# Remodelling a Minibinder Interface with NusA

A tryptophan was the only aromatic residue in the modelled binding site on the probable transcription termination protein NusA from the TACK group. A 66-residue minibinder was varied against this site. All structures and binding effects were computed rather than measured, and may be mistaken.

Target sequence: MITRRKVTIAPEQLRYIKLFQDMLGVSPRDVVEDKEENRLIFVVEKGDLGRAVGRGGRKLKAMKRFLKGDLDYDIEVVEFDDSPEGFIANLLSPARVQKVKIVHQDDGITAIAYVLDEDKSLAIGRNGRRIKRTRLLAKRWYDIDNVKIATWVPHDSR

Starting binder: SNELDVDEVRRLFSNGEFDKMYDEILKDAKDSPEAQEEFVRQLIQFGVGEEKARSVLDIVVAIARQ

Computed backbone of the complex, before any changes:
């Protein structure tokens, strides 16, 4: 059984939460500063993603423009899920995830995300950015040590 | 440590009182000891430990003085 972790942020990051709420109109659940990939990742509640980014991503684009010059970060918004499987599927969006299998092994917990073959490159993302984000947040929220992408084959997906 | 639980943060920002006090510190109250102590008291009321609350105040005041 995978248990949700108690997640914390640094007090300095309250300004990002405040700004996000002020500009996008939703209270994010989490913010992660990913310095290696030069991005801020905001986690919003299930059902809040569309409202947060706005039609055509307009609200998110406005926030990015406001922060230009003050922060040299890309800004990403992802949707939370109360299950680890659902969260990993959300993090890999728009890749079409058919199933997520959680495997307990001696060296840790691995999530295997089964995606359509034509979506594997999309699930990895350019320079691995999507799979790296997925691994970061799966570890942070659910203590999952690794996330692997596998091809969904209806007869072999167990 | 001085880190804040995301559930505490969510409660703070779902209550308009914290949002108002944050704005007040940013605007005018950065130099008012009374306002600063009220900010700390409200954080404590929301479940933030006193040491964390004072750390948050210090950071918000520093931002306001930029």
């Amino acid at each position: 059984m995978i248990t949700r972790r108690k997640v914390t942020i640094a007090p300095e990051q309250l300004r990002y939460i405040k700004l996000f709420q002020d500009m996008l109109g939703v209270s994010p659940r989490d913010v992660v500063e990913d310095k290696e990939e030069n991005r801020l990742i905001f986690v919003v509640e299930k059902g809040d993603l569309g409202r947060a980014v706005g039609r055509g991503g307009r609200k998110l684009k406005a926030m990015k423009r406001f922060l230009k010059g003050d922060l040299d970060y890309d800004i990403e918004v992802v949707e939370f899920d109360d299950s680890p499987e659902g969260f990993i599927a959300n993090l890999l969006s728009p890749a079409r995830v058919q199933k997520v299998k959680i495997v307990h092994q001696d060296d840790g917990i691995t999530a295997i995300a089964y995606v359509l073959d034509e979506d594997k490159s999309l699930a990895i993302g350019r320079n691995g950015r999507r799979i790296k984000r997925t691994r970061l947040l799966a570890k942070r929220w659910y203590d999952i040590d690794n996330v692997k992408i596998a091809t969904w084959v209806p007869h072999d997906s167990r | 440590s001085n880190e804040l639980d995301v559930d505490e943060v969510r409660r703070l920002f779902s209550n308009g009182e914290f949002d108002k006090m944050y704005d007040e510190i940013l605007k005018d109250a950065k130099d008012s000891p009374e306002a600063q102590e009220e900010f700390v008291r409200q954080l404590i009321q929301f479940g933030v430990g006193e040491e964390k609350a004072r750390s948050v105040l210090d950071i918000v005041v520093a931002i306001a003085r930029q």

## The N-terminal loop and first two helices

The first variant combined p.Asp5Ser and p.Phe13Trp. In the binder's loop, Asp5 had touched target Lys6, while Phe13 in helix 1 had rested against target Leu14, Ile17, Lys18 and Gln21. Following these replacements, the binder was predicted to bind more weakly. No reliable pose emerged; the larger indole may have fitted poorly, but its effect was not isolated.

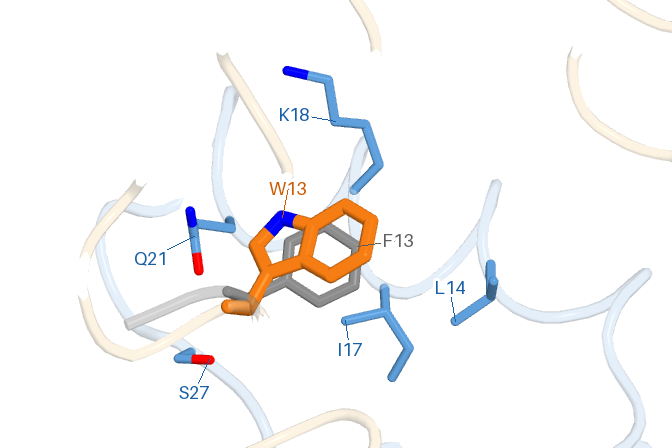
Replacement p.Phe13Trp overlaid on the earlier pose near target Leu14, Ile17, Lys18 and Gln21, with the old side chain gray, the new orange and the target blue. Throughout, dashed lines are the polar contacts of just the one model drawn; the description keeps to bonds found in a majority of the models.

The next variant paired p.Asp5Glu, beside target Lys6, with p.Ser32Asp, at a loop position without steady target contact. The predicted interaction benefited, and this became the running best. Glu5 only grazed target Lys6, Val7 and Thr8, and Asp32 found no partner. Contacts elsewhere were both gained and lost, leaving the improvement unexplained.

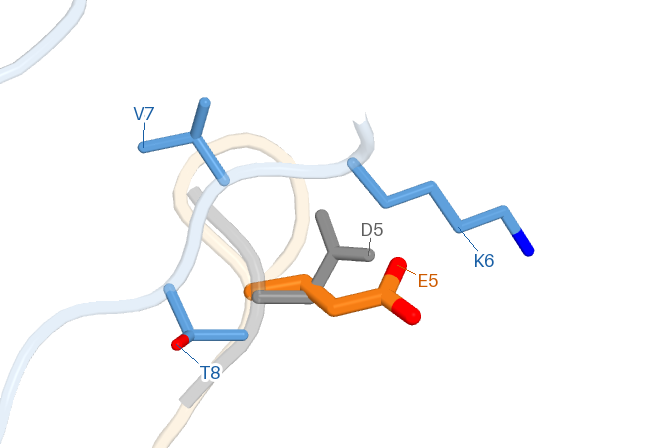
Replacement p.Asp5Glu beside target Lys6, Val7 and Thr8.

Replacements p.Glu5Tyr, p.Arg10Gln and p.Tyr22Asp came together. Besides the lightly engaged Glu5, they removed Arg10, salt-bridged to target Glu45, and helix 2's Tyr22, which contacted target Leu14, Lys18 and the Arg15 backbone. Checked in silico, this looked like a large downgrade. The binder could not be placed confidently, perhaps because ionic and aromatic contacts were removed together.

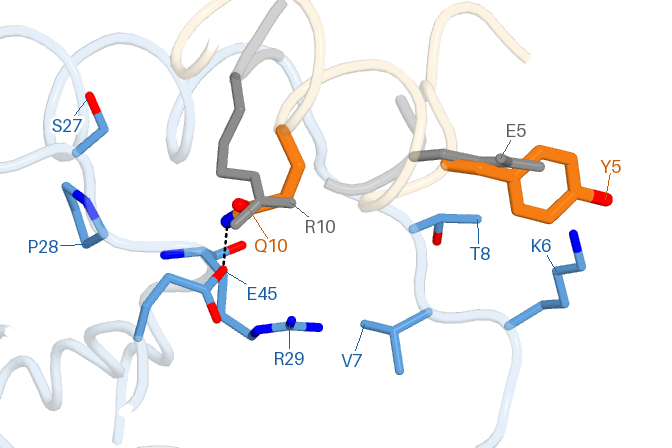
Replacements p.Arg10Gln and p.Glu5Tyr with target Lys6, Arg29 and Glu45.

Alone, p.Glu3Asp shortened a loop residue that had touched target Thr8 and Ile9 and hydrogen-bonded to the former. Following this replacement, predicted binding was weaker. Asp3 still touched both residues but lost the hydrogen bond, probably for lack of reach.

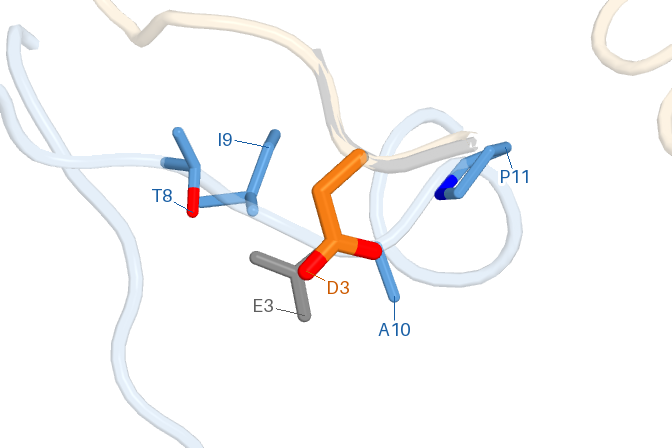
Replacement p.Glu3Asp beside target Thr8 and Ile9.

Another variant carried p.Glu5Leu, p.Asp19Gln and p.Tyr22Asp. Glu5 had skimmed the target's loop, while in helix 2, Asp19 had formed a salt bridge with target Lys18 and Tyr22 had leaned on that lysine. The modelled interaction suffered greatly. No dependable pose remained, and the repeated loss of Tyr22 suggested, without proving, a role for its ring.

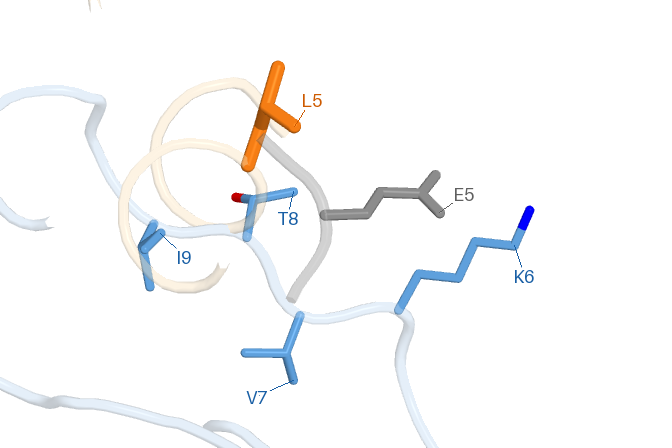
Replacement p.Glu5Leu overlaid on the earlier pose near target Lys6, Val7 and Thr8.

Replacements p.Glu3Lys, p.Tyr22Gln and p.Asp23Arg altered the hydrogen-bond partner of target Thr8 and two partners of target Lys18. In silico, the result appeared much worse. The pose was uncertain, but turning salt-bridging Asp23 into a cation could plausibly have repelled that lysine.

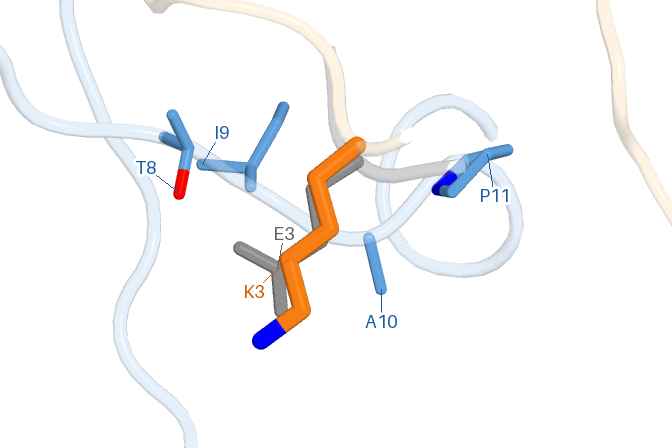
Replacement p.Glu3Lys with target Thr8, Ile9, Ala10 and Pro11.

Next, p.Glu3Asp returned with p.Asp19Leu and p.Ile59Met. Glu3 had bonded to target Thr8, Asp19 had paired with target Lys18, and Ile59 in helix 4 had covered target Pro11 and Glu12. With these replacements, the binder was predicted to bind more strongly, and all three were carried forward.

Asp3 now touched target Ile9 and Ala10, and Met59 kept its predecessor's partners. Leu19 lay against target Lys18, giving up a salt bridge but removing a negative charge near target Asp22. Since p.Glu3Asp alone had been unfavorable, the gain probably depended on one or both companions.

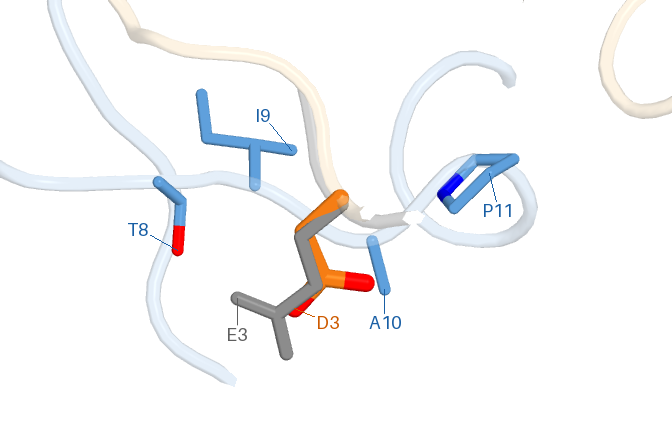
Replacement p.Glu3Asp near target Thr8, Ile9 and Ala10.

## The hydrophobic center and its surroundings

The following variant combined p.Leu4Thr, p.Phe13Tyr and p.Val56Phe. Leu4 had touched target Pro11 and shared a backbone hydrogen bond with target Ile9; Phe13 and helix 4's Val56 had both met target Leu14. The computed interaction suffered severely. No convincing pose was found, possibly reflecting added polarity or bulk against this nonpolar patch.

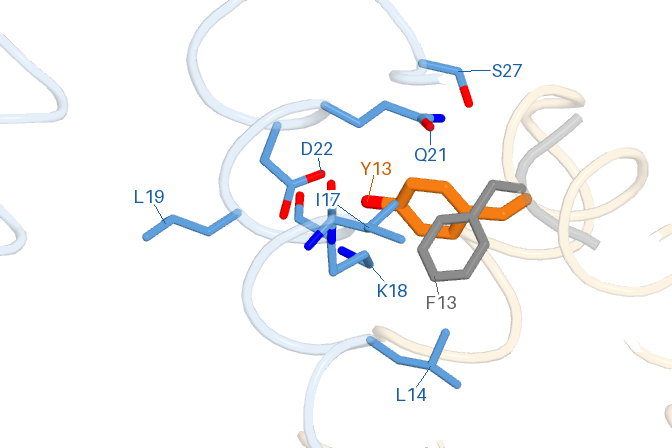
Replacement p.Phe13Tyr overlaid on the earlier pose near target Leu14, Ile17, Lys18 and Gln21.

Replacements p.Leu4Tyr and p.Arg10Asn changed the leucine on target Pro11 and the arginine paired with target Glu45. Checked computationally, they amounted to a large downgrade. Tyr4 kept the backbone bond and touched target Pro11 and Leu14, while Asn10 hydrogen-bonded to target Ser27 and the Pro28 backbone. These contacts apparently could not offset losses that included the salt bridge and binder Phe13's hold on target Gln21.

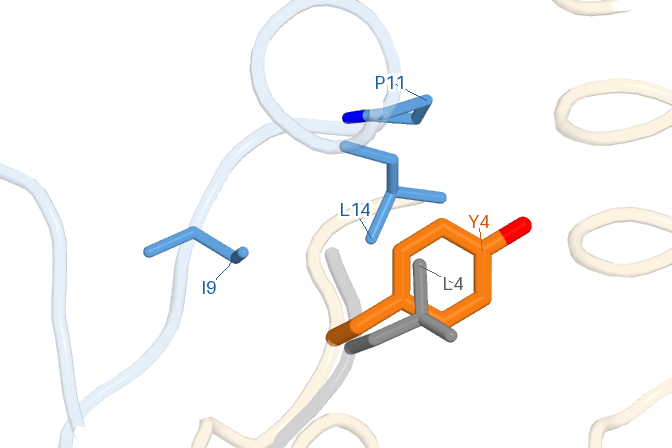
Replacement p.Leu4Tyr beside target Ile9, Pro11 and Leu14.

The pair p.Leu4Ile and p.Phe13Leu revisited the leucine on target Pro11 and the ring spanning target Leu14 to Gln21. Following these replacements, predicted binding was far weaker. Ile4 preserved the leucine's contacts, whereas Leu13 kept the backbone hydrogen bond to target Gln21 but no longer packed against it. A smaller side chain may have covered the target helix less fully.

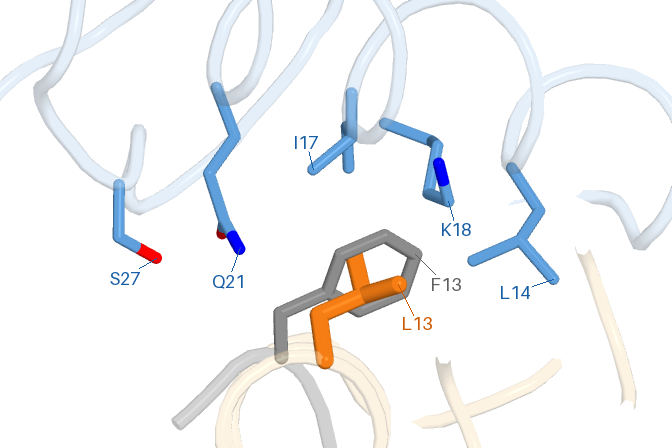
Replacement p.Phe13Leu among target Leu14, Ile17, Lys18 and Gln21.

Replacements p.Glu5Arg and p.Val9Glu followed. In the running best, Glu5 had formed a salt bridge with target Lys6, and Val9 in helix 1 had nestled among target Ile9, Leu14 and Ile17. The predicted interaction suffered heavily. No trustworthy pose resulted; burying a carboxylate among hydrocarbons was a likely cost, although the charge reversal could have contributed.

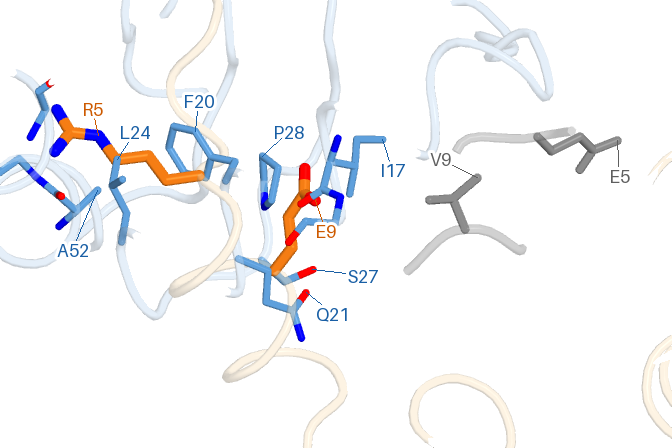
Replacements p.Val9Glu and p.Glu5Arg overlaid on the earlier pose, with target Ile17, Lys18, Phe20 and Gln21.

The single replacement p.Glu38Ala affected a helix 3 residue with no persistent target contact. In silico it looked like an upgrade, and it joined the running best. Ala38 also lacked a partner, so the contacts did not explain the gain.

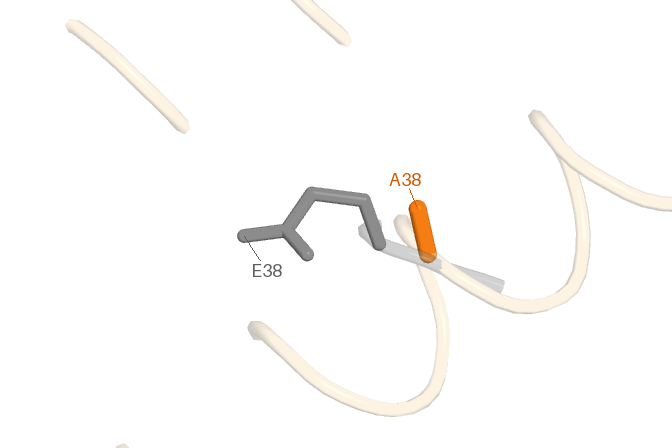
Replacement p.Glu38Ala, with no target residue near enough to be drawn.

Another variant joined p.Glu5Arg, at a residue now just brushing target Lys6 to Thr8, with p.Phe13Leu, at the ring on the target helix. With both in place, the binder was expected to bind far more weakly. Arg5 grazed target Val7 and Thr8. Leu13 retained its backbone bond but packed only against target Ile17, again suggesting that leucine covered too little surface.

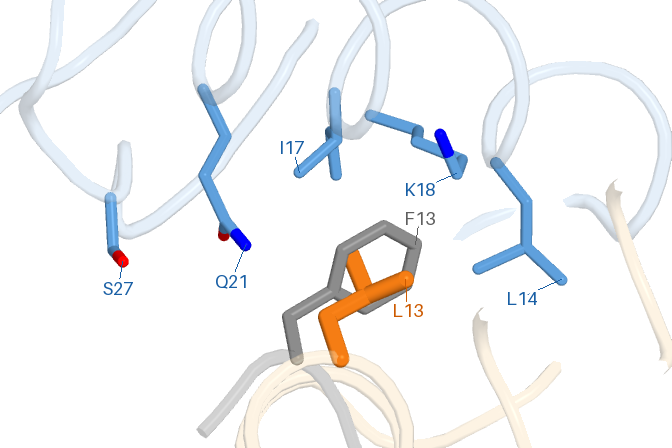
Replacement p.Phe13Leu with target Leu14, Ile17, Lys18 and Gln21.

Replacement p.Val6Ala trimmed a helix 1 residue that had touched target Val7, Ile9 and the site's tryptophan, Trp141. The modelled interaction suffered. Ala6 kept those partners and the backbone hydrogen bond to target Val7, but binder Phe13 lost its contacts with target Gln21. A lone methyl group probably filled the space less well, letting the helix shift.

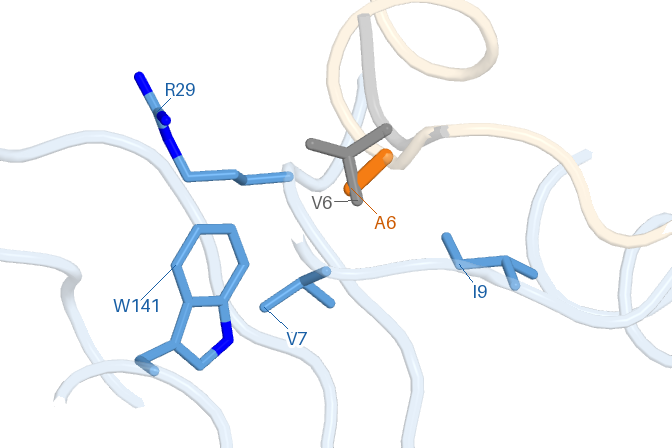
Replacement p.Val6Ala beside target Val7, Ile9, Arg29 and Trp141.

## The flanks at target Pro11 and Lys18

Replacements p.Leu4Asp, p.Leu19Met and p.Asp23Asn changed the leucine on target Pro11 and two neighbors of target Lys18. Checked in silico, the variant looked substantially poorer. It had no well-defined pose, perhaps because it set a charge against proline while neutralizing a salt-bridge partner.

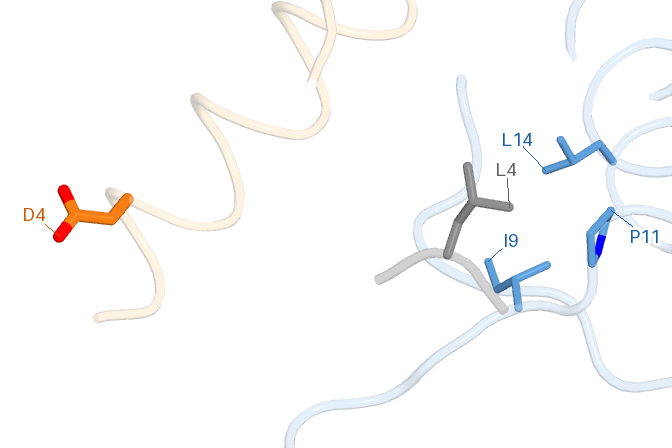
Replacement p.Leu4Asp overlaid on the earlier pose near target Ile9, Pro11 and Leu14.

The pair p.Lys20Arg and p.Ser55Ala altered a helix 2 lysine without steady target contact and a helix 4 serine that scarcely reached target Pro11. Following these replacements, predicted binding was stronger, and both were kept. Arg20 remained unengaged, while Ala55 settled against the proline. Its methyl group plausibly suited that nonpolar ring better than a hydroxyl, though neither replacement was tested alone.

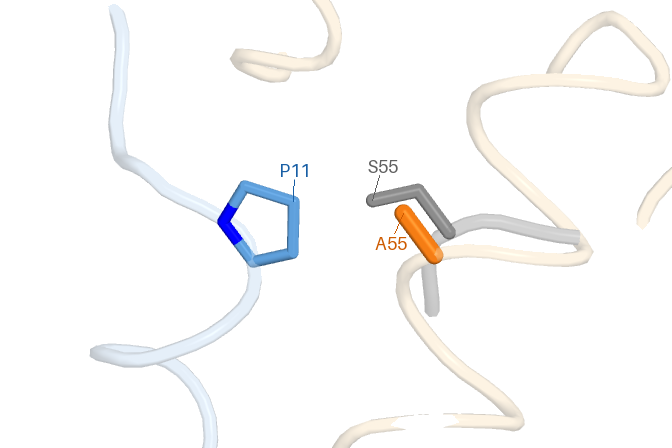
Replacement p.Ser55Ala beside target Pro11.

## The complete interface

The overall best design carried p.Glu3Asp, p.Asp5Glu, p.Asp19Leu, p.Lys20Arg, p.Ser32Asp, p.Glu38Ala, p.Ser55Ala and p.Ile59Met. It was predicted to be far better than the starting binder, with a confidently modelled interface.

Final binder: SNDLEVDEVRRLFSNGEFLRMYDEILKDAKDDPEAQEAFVRQLIQFGVGEEKARAVLDMVVAIARQ

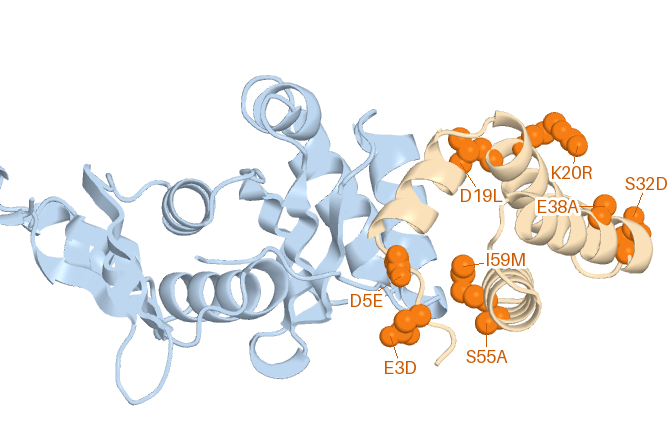
The final complex, with the target pale blue, the binder pale orange and side chains that differ from the start as orange spheres.

The predictions favored a binder whose Leu4 and Val6 formed backbone hydrogen bonds with target Ile9 and Val7, with valine rather than alanine beside target Trp141. Nonpolar Val9 and aromatic Phe13 covered the target helix, and Ala55 and Met59 met target Pro11. Around this center, the favored designs paired Arg10 with target Glu45 and surrounded target Lys18 with nonpolar Leu19, aromatic Tyr22 and acidic Asp23.

The predictions disfavored variants that placed acids at binder positions 4 or 9, replaced Leu4, Phe13 or Tyr22, or removed the salt bridges of Arg10 or Asp23. Those changes always came in combinations, so their individual costs remained inferences.